The target is a HicA family addiction module toxin from Lactobacillaceae.

Target sequence: MVEYNFKKLSKMAKTKGFEVVRIKGSHHQFLNKTTRELVTIPNHGNNPIAKGTAQKIIKALGYK

Starting minibinder sequence: SYEEKLKEAASLLSKLLGMSEKKAEAILKKKGDDGEFLINVVAINLKGAEEEGESEAEVEKQVRKTLKANPKLARKFAKVAKAQ

Predicted starting complex, target first:
């Protein structure tokens, strides 16, 4: 079982061409420069992101 | 609309980069795809601020924070400033 935190999901976002374009509190909004898709990733520091939330983010970033 | 988003982006860039709104508007139009990308980035921030009930001053602060966290985006904004 793999745990995901902000650092891992942020790296995965950057690999797919997303970059952060808005930060509000812990919520970082990433925009894909090519597709113009927008994905929000919560920053809880080193704490894991809830598994269901992480899976939704991973799917939105374009992973299977 | 495009014209409304363009004017909003020019207003914010004017404050961030220390140039007139007229000049910022002209530069954004000139930059083609890069200009449109920056217009969209500003629109995302303004829409988010509207949803959260935030003032224009709070938007400016949050955009500056975002630029510190994203040097690639900061360089795109800086290229607009250098096009003066």
């Amino acid at each position: 079982m793999v745990e995901y935190n902000f650092k891992k999901l942020s790296k995965m976002a950057k690999t797919k061409g997303f970059e952060v374009v808005r930060i509000k509190g812990s919520h970082h909004q990433f925009l894909n420069k090519t597709t113009r898709e927008l994905v929000t990733i919560p920053n809880h520091g080193n704490n894991p992101i809830a598994k269901g939330t992480a899976q939704k983010i991973i799917k939105a970033l374009g992973y299977k | 609309s495009y014209e409304e988003k363009l004017k909003e982006a020019a207003s914010l860039l004017s404050k961030l980069l220390g140039m007139s709104e007229k000049k910022a508007e002209a530069i954004l139009k000139k930059k083609g795809d890069d200009g449109e990308f920056l217009i969209n980035v500003v629109a995302i921030n303004l829409k988010g601020a509207e949803e959260e009930g935030e003032s224009e001053a709070e938007v400016e602060k949050q955009v500056r924070k975002t630029l510190k966290a994203n040097p690639k985006l900061a360089r795109k904004f800086a290229k607009v400033a250098k096009a003066q």

Every structure and every effect on binding described here is predicted by computation rather than measured.

## Design 1: Position 40

The binder receives alanine in place of Asn40, a helix 3 residue that only grazes the target's Arg36. The modelled interface improves, and this design becomes the template. Ala40 lightly brushes target Leu31 and Arg36, while binder Phe37 now rests against Arg36. The smaller side chain may let the neighbouring surfaces settle together.

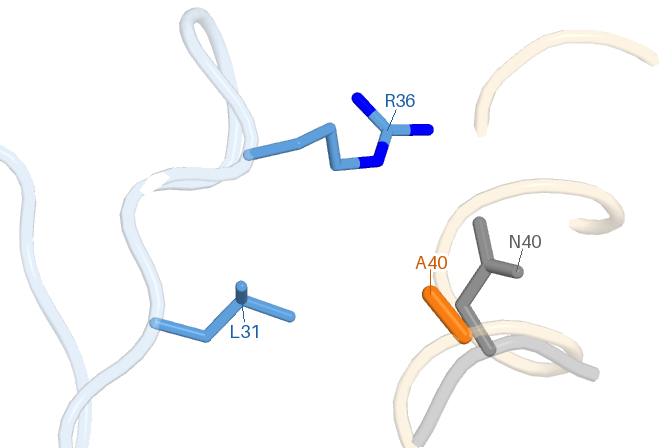
Alanine in place of Asn40 near target Leu31 and Arg36, with the old side chain gray, the new one orange and target residues blue. Each close-up shows one of several predicted models, with close polar atoms joined by dashes; the text follows the consensus of the predictions, so the two can differ.

## Design 2: Positions 37, 66 and 70

Tyrosine replaces Phe37, arginine replaces Thr66 and glutamate replaces Asn70. On the target, Phe37 covers Leu31, Lys33 and Arg36, Thr66 hydrogen-bonds to the Ile23 backbone, and Asn70 to Glu19 and the Val20 backbone. The design scores below the template. Tyr37 lacks the Arg36 contact, Arg66 bonds to Val20 instead of Ile23, and Glu70 pairs with Lys33 but approaches Glu19. Lost bonds and repulsion between acids could both contribute.

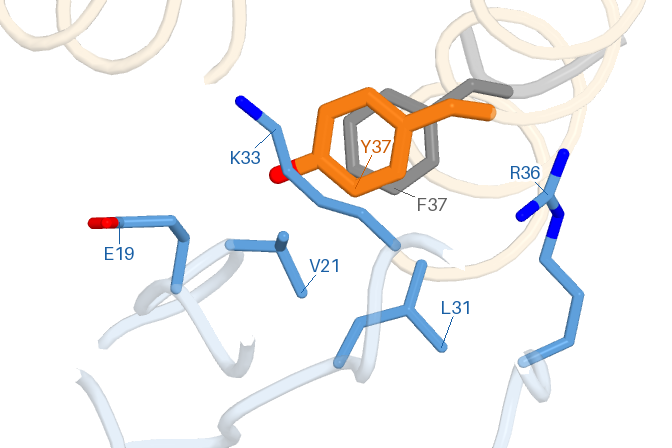
Tyrosine in place of Phe37, with target Leu31, Lys33 and Arg36.

## Design 3: Positions 44 and 45

Helix 3 takes tyrosine in place of Ile44 and tryptophan in place of Asn45. Ile44 nestles among target Val21, Arg22, Leu31 and Leu38, while Asn45 hydrogen-bonds to the Val21 backbone. The pair is predicted to diminish binding. Trp45 preserves the asparagine's contacts, but Tyr44 keeps only Leu31 and bonds to the target's Arg36 backbone. Binder Gly48 loses its backbone bond to target Arg22, suggesting that the added bulk disturbs the fit.

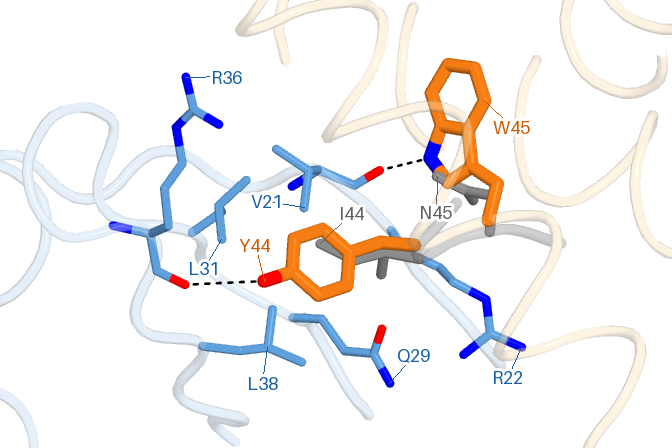
Tyrosine and tryptophan in place of Ile44 and Asn45, near target Val21, Arg22 and Leu31.

## Design 4: Position 37

Aspartate stands in place of Phe37, whose ring lies against target Leu31, Lys33 and Arg36. The result is a predicted loss. Asp37 forms a salt bridge with Lys33 but gives up the other two contacts. A charge pair apparently cannot make up for the ring's broad packing.

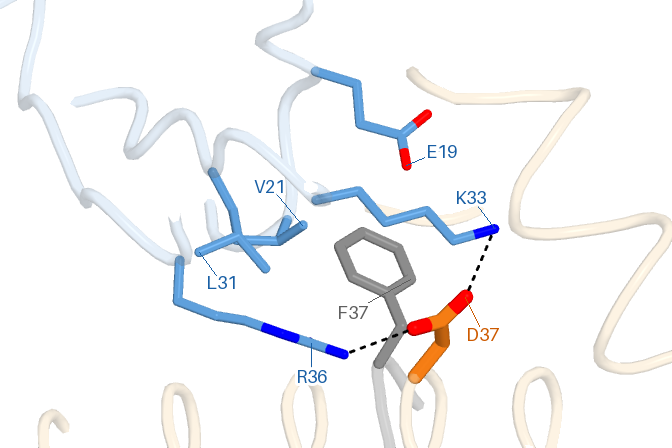
Aspartate in place of Phe37, beside target Leu31, Lys33 and Arg36.

## Design 5: Positions 37 and 52

This design has tyrosine in place of Phe37 and aspartate in place of Glu52. Phe37 touches target Leu31, Lys33 and Arg36, and Glu52 leans on target Lys24. The changes are expected to enhance affinity, and both enter the template. Tyr37 retains the ring's contacts and adds a hydrogen bond to target Glu19, while Asp52 forms salt bridges with target Arg22 and Lys24. Binder Glu54 and Lys76 also gain bridges, to Arg22 and Glu19 respectively. Either change, or both, may be responsible.

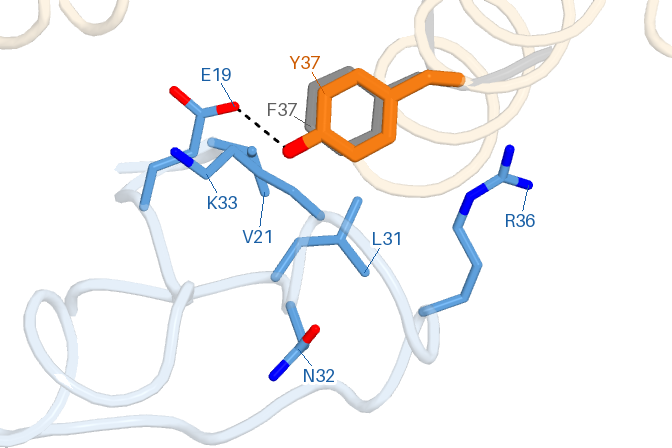
Tyrosine in place of Phe37, among target Glu19, Leu31, Lys33 and Arg36.

## Design 6: Positions 33, 44 and 45

Asparagine replaces Asp33, threonine replaces Ile44 and glutamate replaces Asn45. On the target, Asp33 skims Arg36, Ile44 covers Val21, Leu31 and Leu38, and Asn45 bonds to the Val21 backbone. The design scores far below the template. No reliable bound arrangement emerges, so new contacts cannot be assigned. Putting a small polar residue against the hydrophobic patch is one plausible cause.

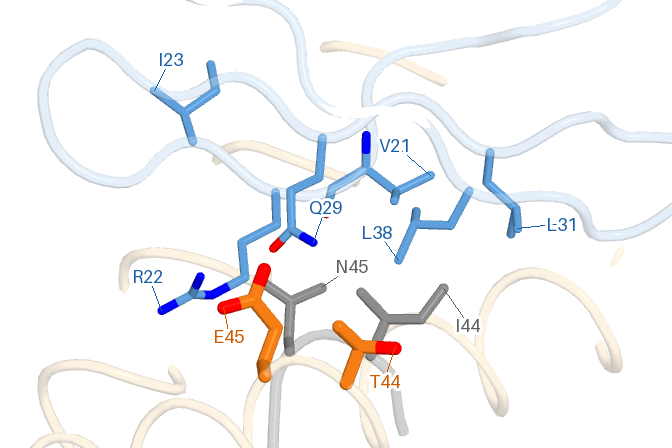
Threonine and glutamate in place of Ile44 and Asn45, overlaid on the template's pose near target Val21, Arg22, Leu31 and Leu38.

## Design 7: Positions 37 and 44

Glutamine takes the place of Tyr37, and phenylalanine that of Ile44. The tyrosine spans target Glu19, Leu31, Lys33 and Arg36, and the isoleucine meets Val21, Leu31 and Leu38. The modelled interface deteriorates sharply. Phe44 keeps the isoleucine's partners, but Gln37 only bonds to the target's Val20 backbone, and binder Gly48 and Asn70 lose hydrogen bonds. The missing ring at 37 and extra bulk at 44 are both possible causes.

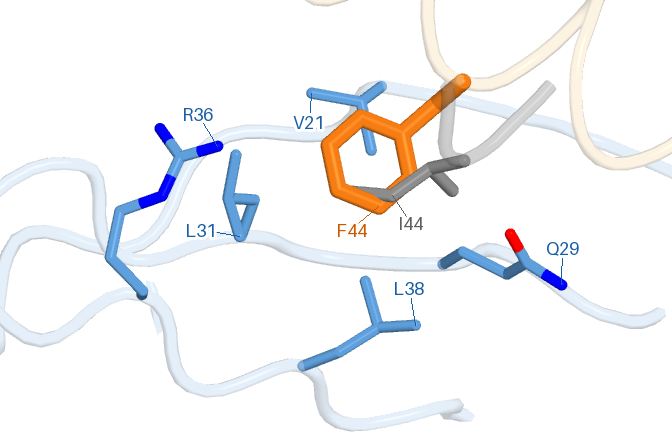
Phenylalanine in place of Ile44, with target Val21, Leu31 and Leu38.

## Design 8: Position 37

The only change is histidine in place of Tyr37, which bonds to target Glu19 and lies against it, Leu31, Lys33 and Arg36. This is expected to reduce affinity. His37 keeps the hydrogen bond but packs against only Leu31 and Lys33, and binder Lys76 loses its bridge to Glu19. The larger ring's reach seems to matter even when the bond survives.

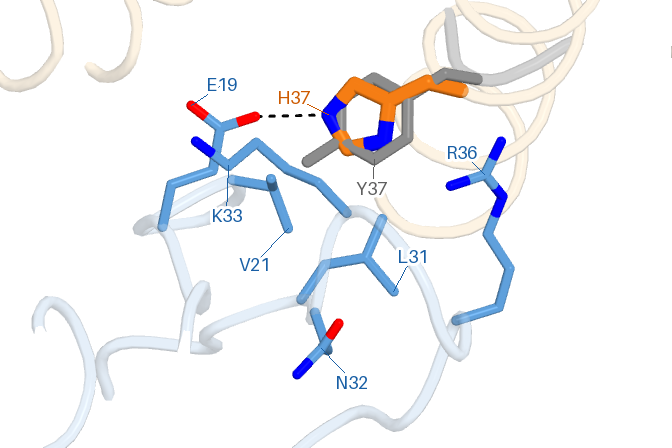
Histidine in place of Tyr37, near target Glu19, Leu31, Lys33 and Arg36.

## Design 9: Positions 27, 60 and 76

Threonine replaces Ile27 in helix 2, isoleucine replaces Glu60 in helix 4, and arginine replaces Lys76 in helix 5. Only Lys76 has a steady target contact, its salt bridge with Glu19. The combination is predicted to boost binding, and all three changes join the template. Thr27 and Ile60 make no lasting contact, and Arg76 merely grazes Glu19, so the contacts do not explain the gain.

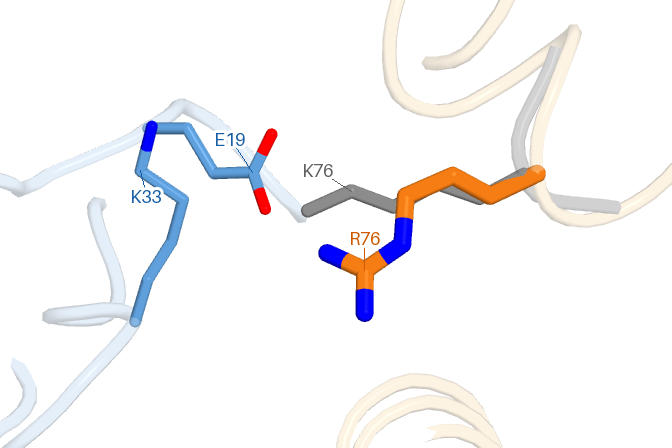
Arginine in place of Lys76, with target Glu19 and Lys33.

## Design 10: Positions 54 and 73

The binder has aspartate in place of Glu54, a loop residue bridging target Arg22 and Lys24, and asparagine in place of Leu73, which reaches target Val21 from helix 5. A large predicted loss follows. Asp54 pairs only with Lys24, and Asn73 leaves Val21, just brushing target Glu19. Both the acid's shorter reach and the lost hydrophobic contact may count.

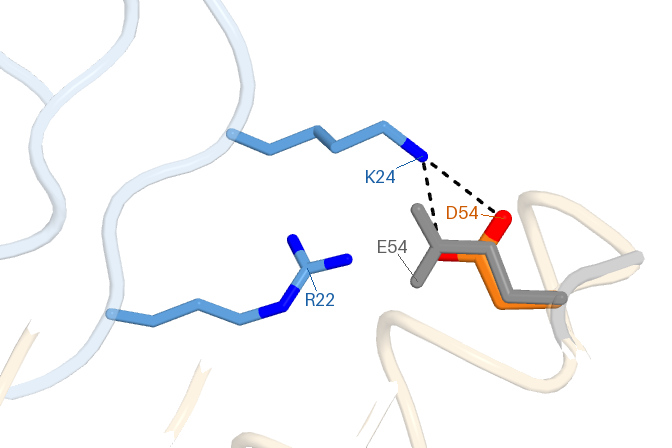
Aspartate in place of Glu54, beside target Arg22 and Lys24.

## Design 11: Positions 44 and 70

Arginine replaces Ile44 on the target's hydrophobic patch, and glycine replaces Asn70, the loop residue bonded to target Glu19 and Val20. The modelled interface deteriorates. Arg44 bonds to target Gln29 but leaves Leu31 and comes close to the positive Arg22. Gly70 makes neither of the asparagine's bonds, and binder Tyr37 loses its bond to Glu19. Repulsion and lost hydrogen bonding probably combine.

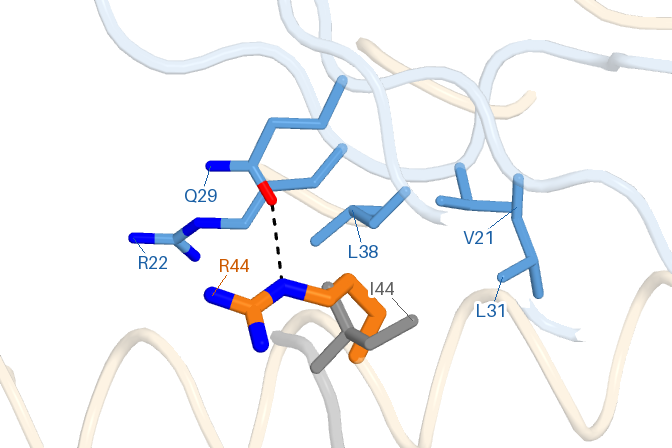
Arginine in place of Ile44, among target Val21, Arg22, Gln29 and Leu38.

## Design 12: Position 43

Valine stands in place of Ala43, a helix 3 residue without a persistent target contact. The design scores about level with the template, which is kept. Val43 does not engage the target either, which probably explains the tolerance.

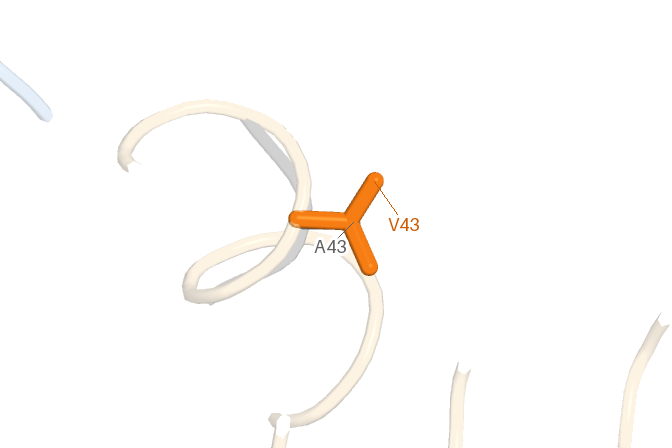
Valine in place of Ala43, with no target residue near enough to draw.

## Design 13: Positions 37, 52 and 62

Lysine replaces Tyr37, asparagine replaces Asp52 and serine replaces Gln62. On the target, Tyr37 covers the surface around Glu19 and Leu31, Asp52 bridges Arg22 and Lys24, and Gln62 touches Lys24. Affinity is expected to fall steeply. Lys37 finds no steady partner and Asn52 cannot form salt bridges, although Ser62 bonds to the target's Ile23 backbone. That bond seems poor compensation for losses at both ends of helix 3.

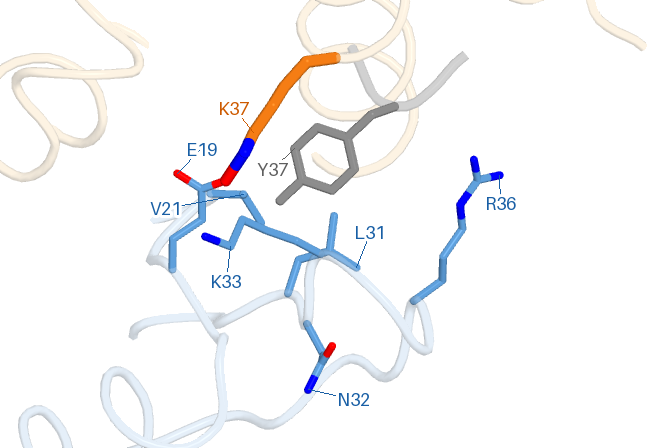
Lysine in place of Tyr37, near target Glu19, Leu31, Lys33 and Arg36.

## Design 14: Positions 41, 45 and 73

The changes are glutamate in place of Val41, glutamine in place of Asn45 and alanine in place of Leu73. All three original residues contact target Val21. The design scores far below the template. Gln45 maintains the backbone bond, but Ala73 loses contact, and Glu41, still against Val21, brings its charge near target Glu19. Repulsion and a less hydrophobic enclosure for Val21 are likely reasons.

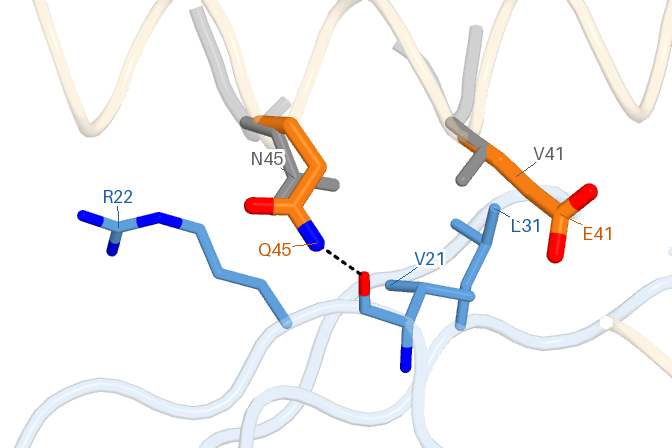
Glutamine in place of Asn45 and glutamate in place of Val41, with target Val21, Arg22 and Leu31.

## Design 15: Positions 37, 40 and 60

Leucine replaces Tyr37, and glutamate replaces both Ala40 and Ile60. Tyr37 spans target Glu19, Leu31, Lys33 and Arg36, Ala40 skims Arg36, and Ile60 has no steady partner on the target. The predicted loss is large. Glu40 gains a salt bridge with Arg36, but Leu37 touches only Lys33, and Glu60 stays out of contact. Losing the ring probably contributes, although no change is isolated.

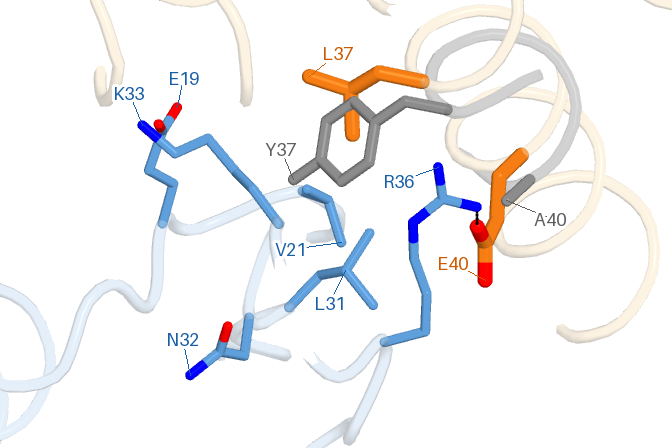
Leucine in place of Tyr37 and glutamate in place of Ala40, near target Glu19, Lys33 and Arg36.

## Design 16: Position 41

Methionine is put in place of Val41, which sits against target Val21. This change alone is predicted to diminish binding greatly. Met41 still meets Val21, but binder Thr66 loses its contact with target Arg22, and binder Arg76 approaches the like-charged target Lys33. The longer side chain may not fit this closely packed site.

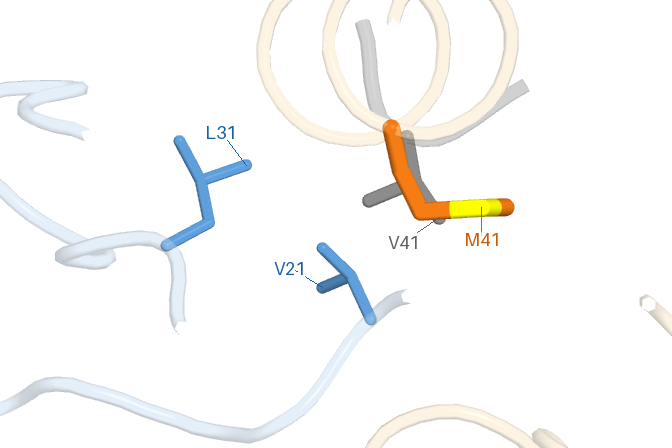
Methionine in place of Val41, beside target Val21 and Leu31.

## Design 17: Position 69

Helix 4 takes serine in place of Ala69, which lightly brushes target Val20 and Ile23. Predicted binding is essentially unchanged, and the template keeps alanine. Ser69 makes the same glancing contacts, so its hydroxyl appears to add little.

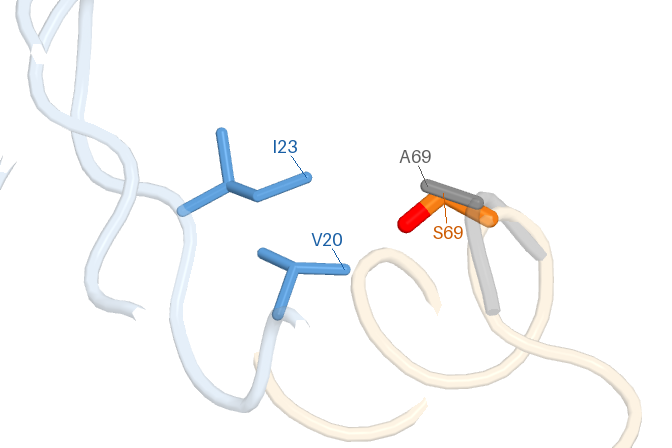
Serine in place of Ala69, with target Val20 and Ile23.

## Design 18: Positions 48 and 70

Tryptophan replaces Gly48, whose backbone bonds to target Arg22, and isoleucine replaces Asn70, which bonds to target Glu19 and Val20. The design scores far below the template and cannot be placed on the target with confidence. Tryptophan may obstruct the close approach that glycine allows, and isoleucine's side chain cannot hydrogen-bond.

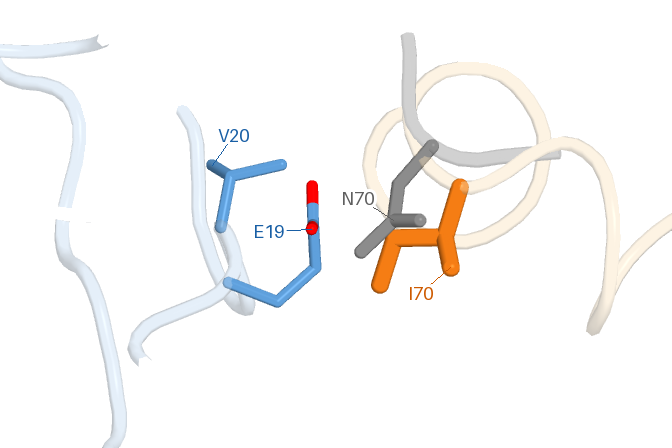
Isoleucine in place of Asn70, near target Glu19 and Val20.

## Design 19: Positions 18 and 37

The binder has glutamate in place of Gly18, a loop residue with no steady target contact, and leucine in place of Tyr37, the partner of target Glu19, Leu31, Lys33 and Arg36. The modelled interface deteriorates. Glu18 remains unengaged and Leu37 again reaches only Lys33, suggesting that hydrophobicity alone cannot substitute for tyrosine.

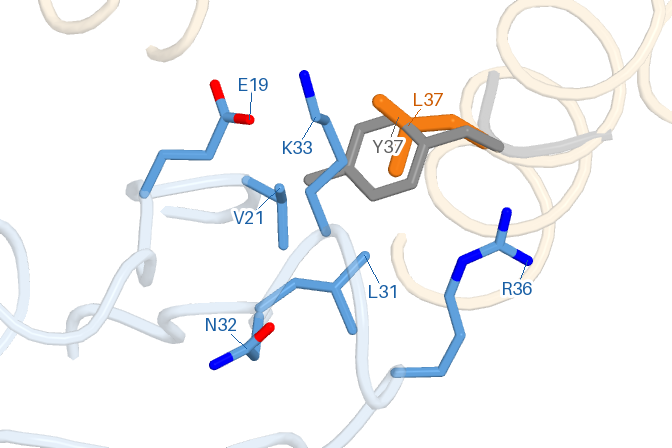
Leucine in place of Tyr37, among target Glu19, Leu31, Lys33 and Arg36.

## The resulting binder

Design 9 is the best overall, scoring far above the starting binder with a confidently predicted interface. It carries Ala40 from design 1, Tyr37 and Asp52 from design 5, and its own Thr27, Ile60 and Arg76.

Final sequence: SYEEKLKEAASLLSKLLGMSEKKAEATLKKKGDDGEYLIAVVAINLKGAEEDGESEAEVIKQVRKTLKANPKLARRFAKVAKAQ

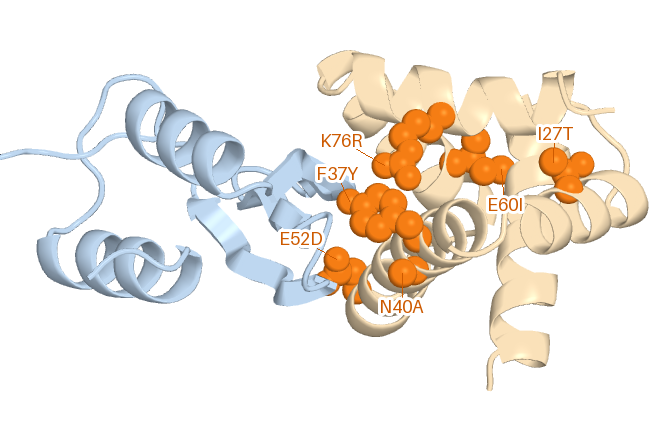
The final complex, with the target pale blue, the binder pale orange and side chains that differ from the start as orange spheres.

The predictions favor a closely fitted hydrophobic centre on the target's strands: binder Val41 and Leu73 against target Val21, and binder Ile44 across target Val21, Leu31 and Leu38. Beside it they favor tyrosine at binder position 37, combining broad ring packing with a hydrogen bond to target Glu19. Binder Asn45, Thr66 and Asn70 supply polar groups for the target's backbone, and Asp52 and Glu54 supply acids for target Arg22 and Lys24. Small residues appear to suit binder positions 40 and 48, while 43 and 69 tolerate modest changes.

The predictions disfavor removing or shrinking the ring at 37 and lengthening the side chain at 41. With less certainty, because the changes come in groups, they also disfavor aromatic or polar residues at 44, small or polar residues at 73, acids beside target Glu19, and giving up Asn70 or the salt bridges at 52 and 54. A new charge pair is not expected to repay the loss of well-fitted packing.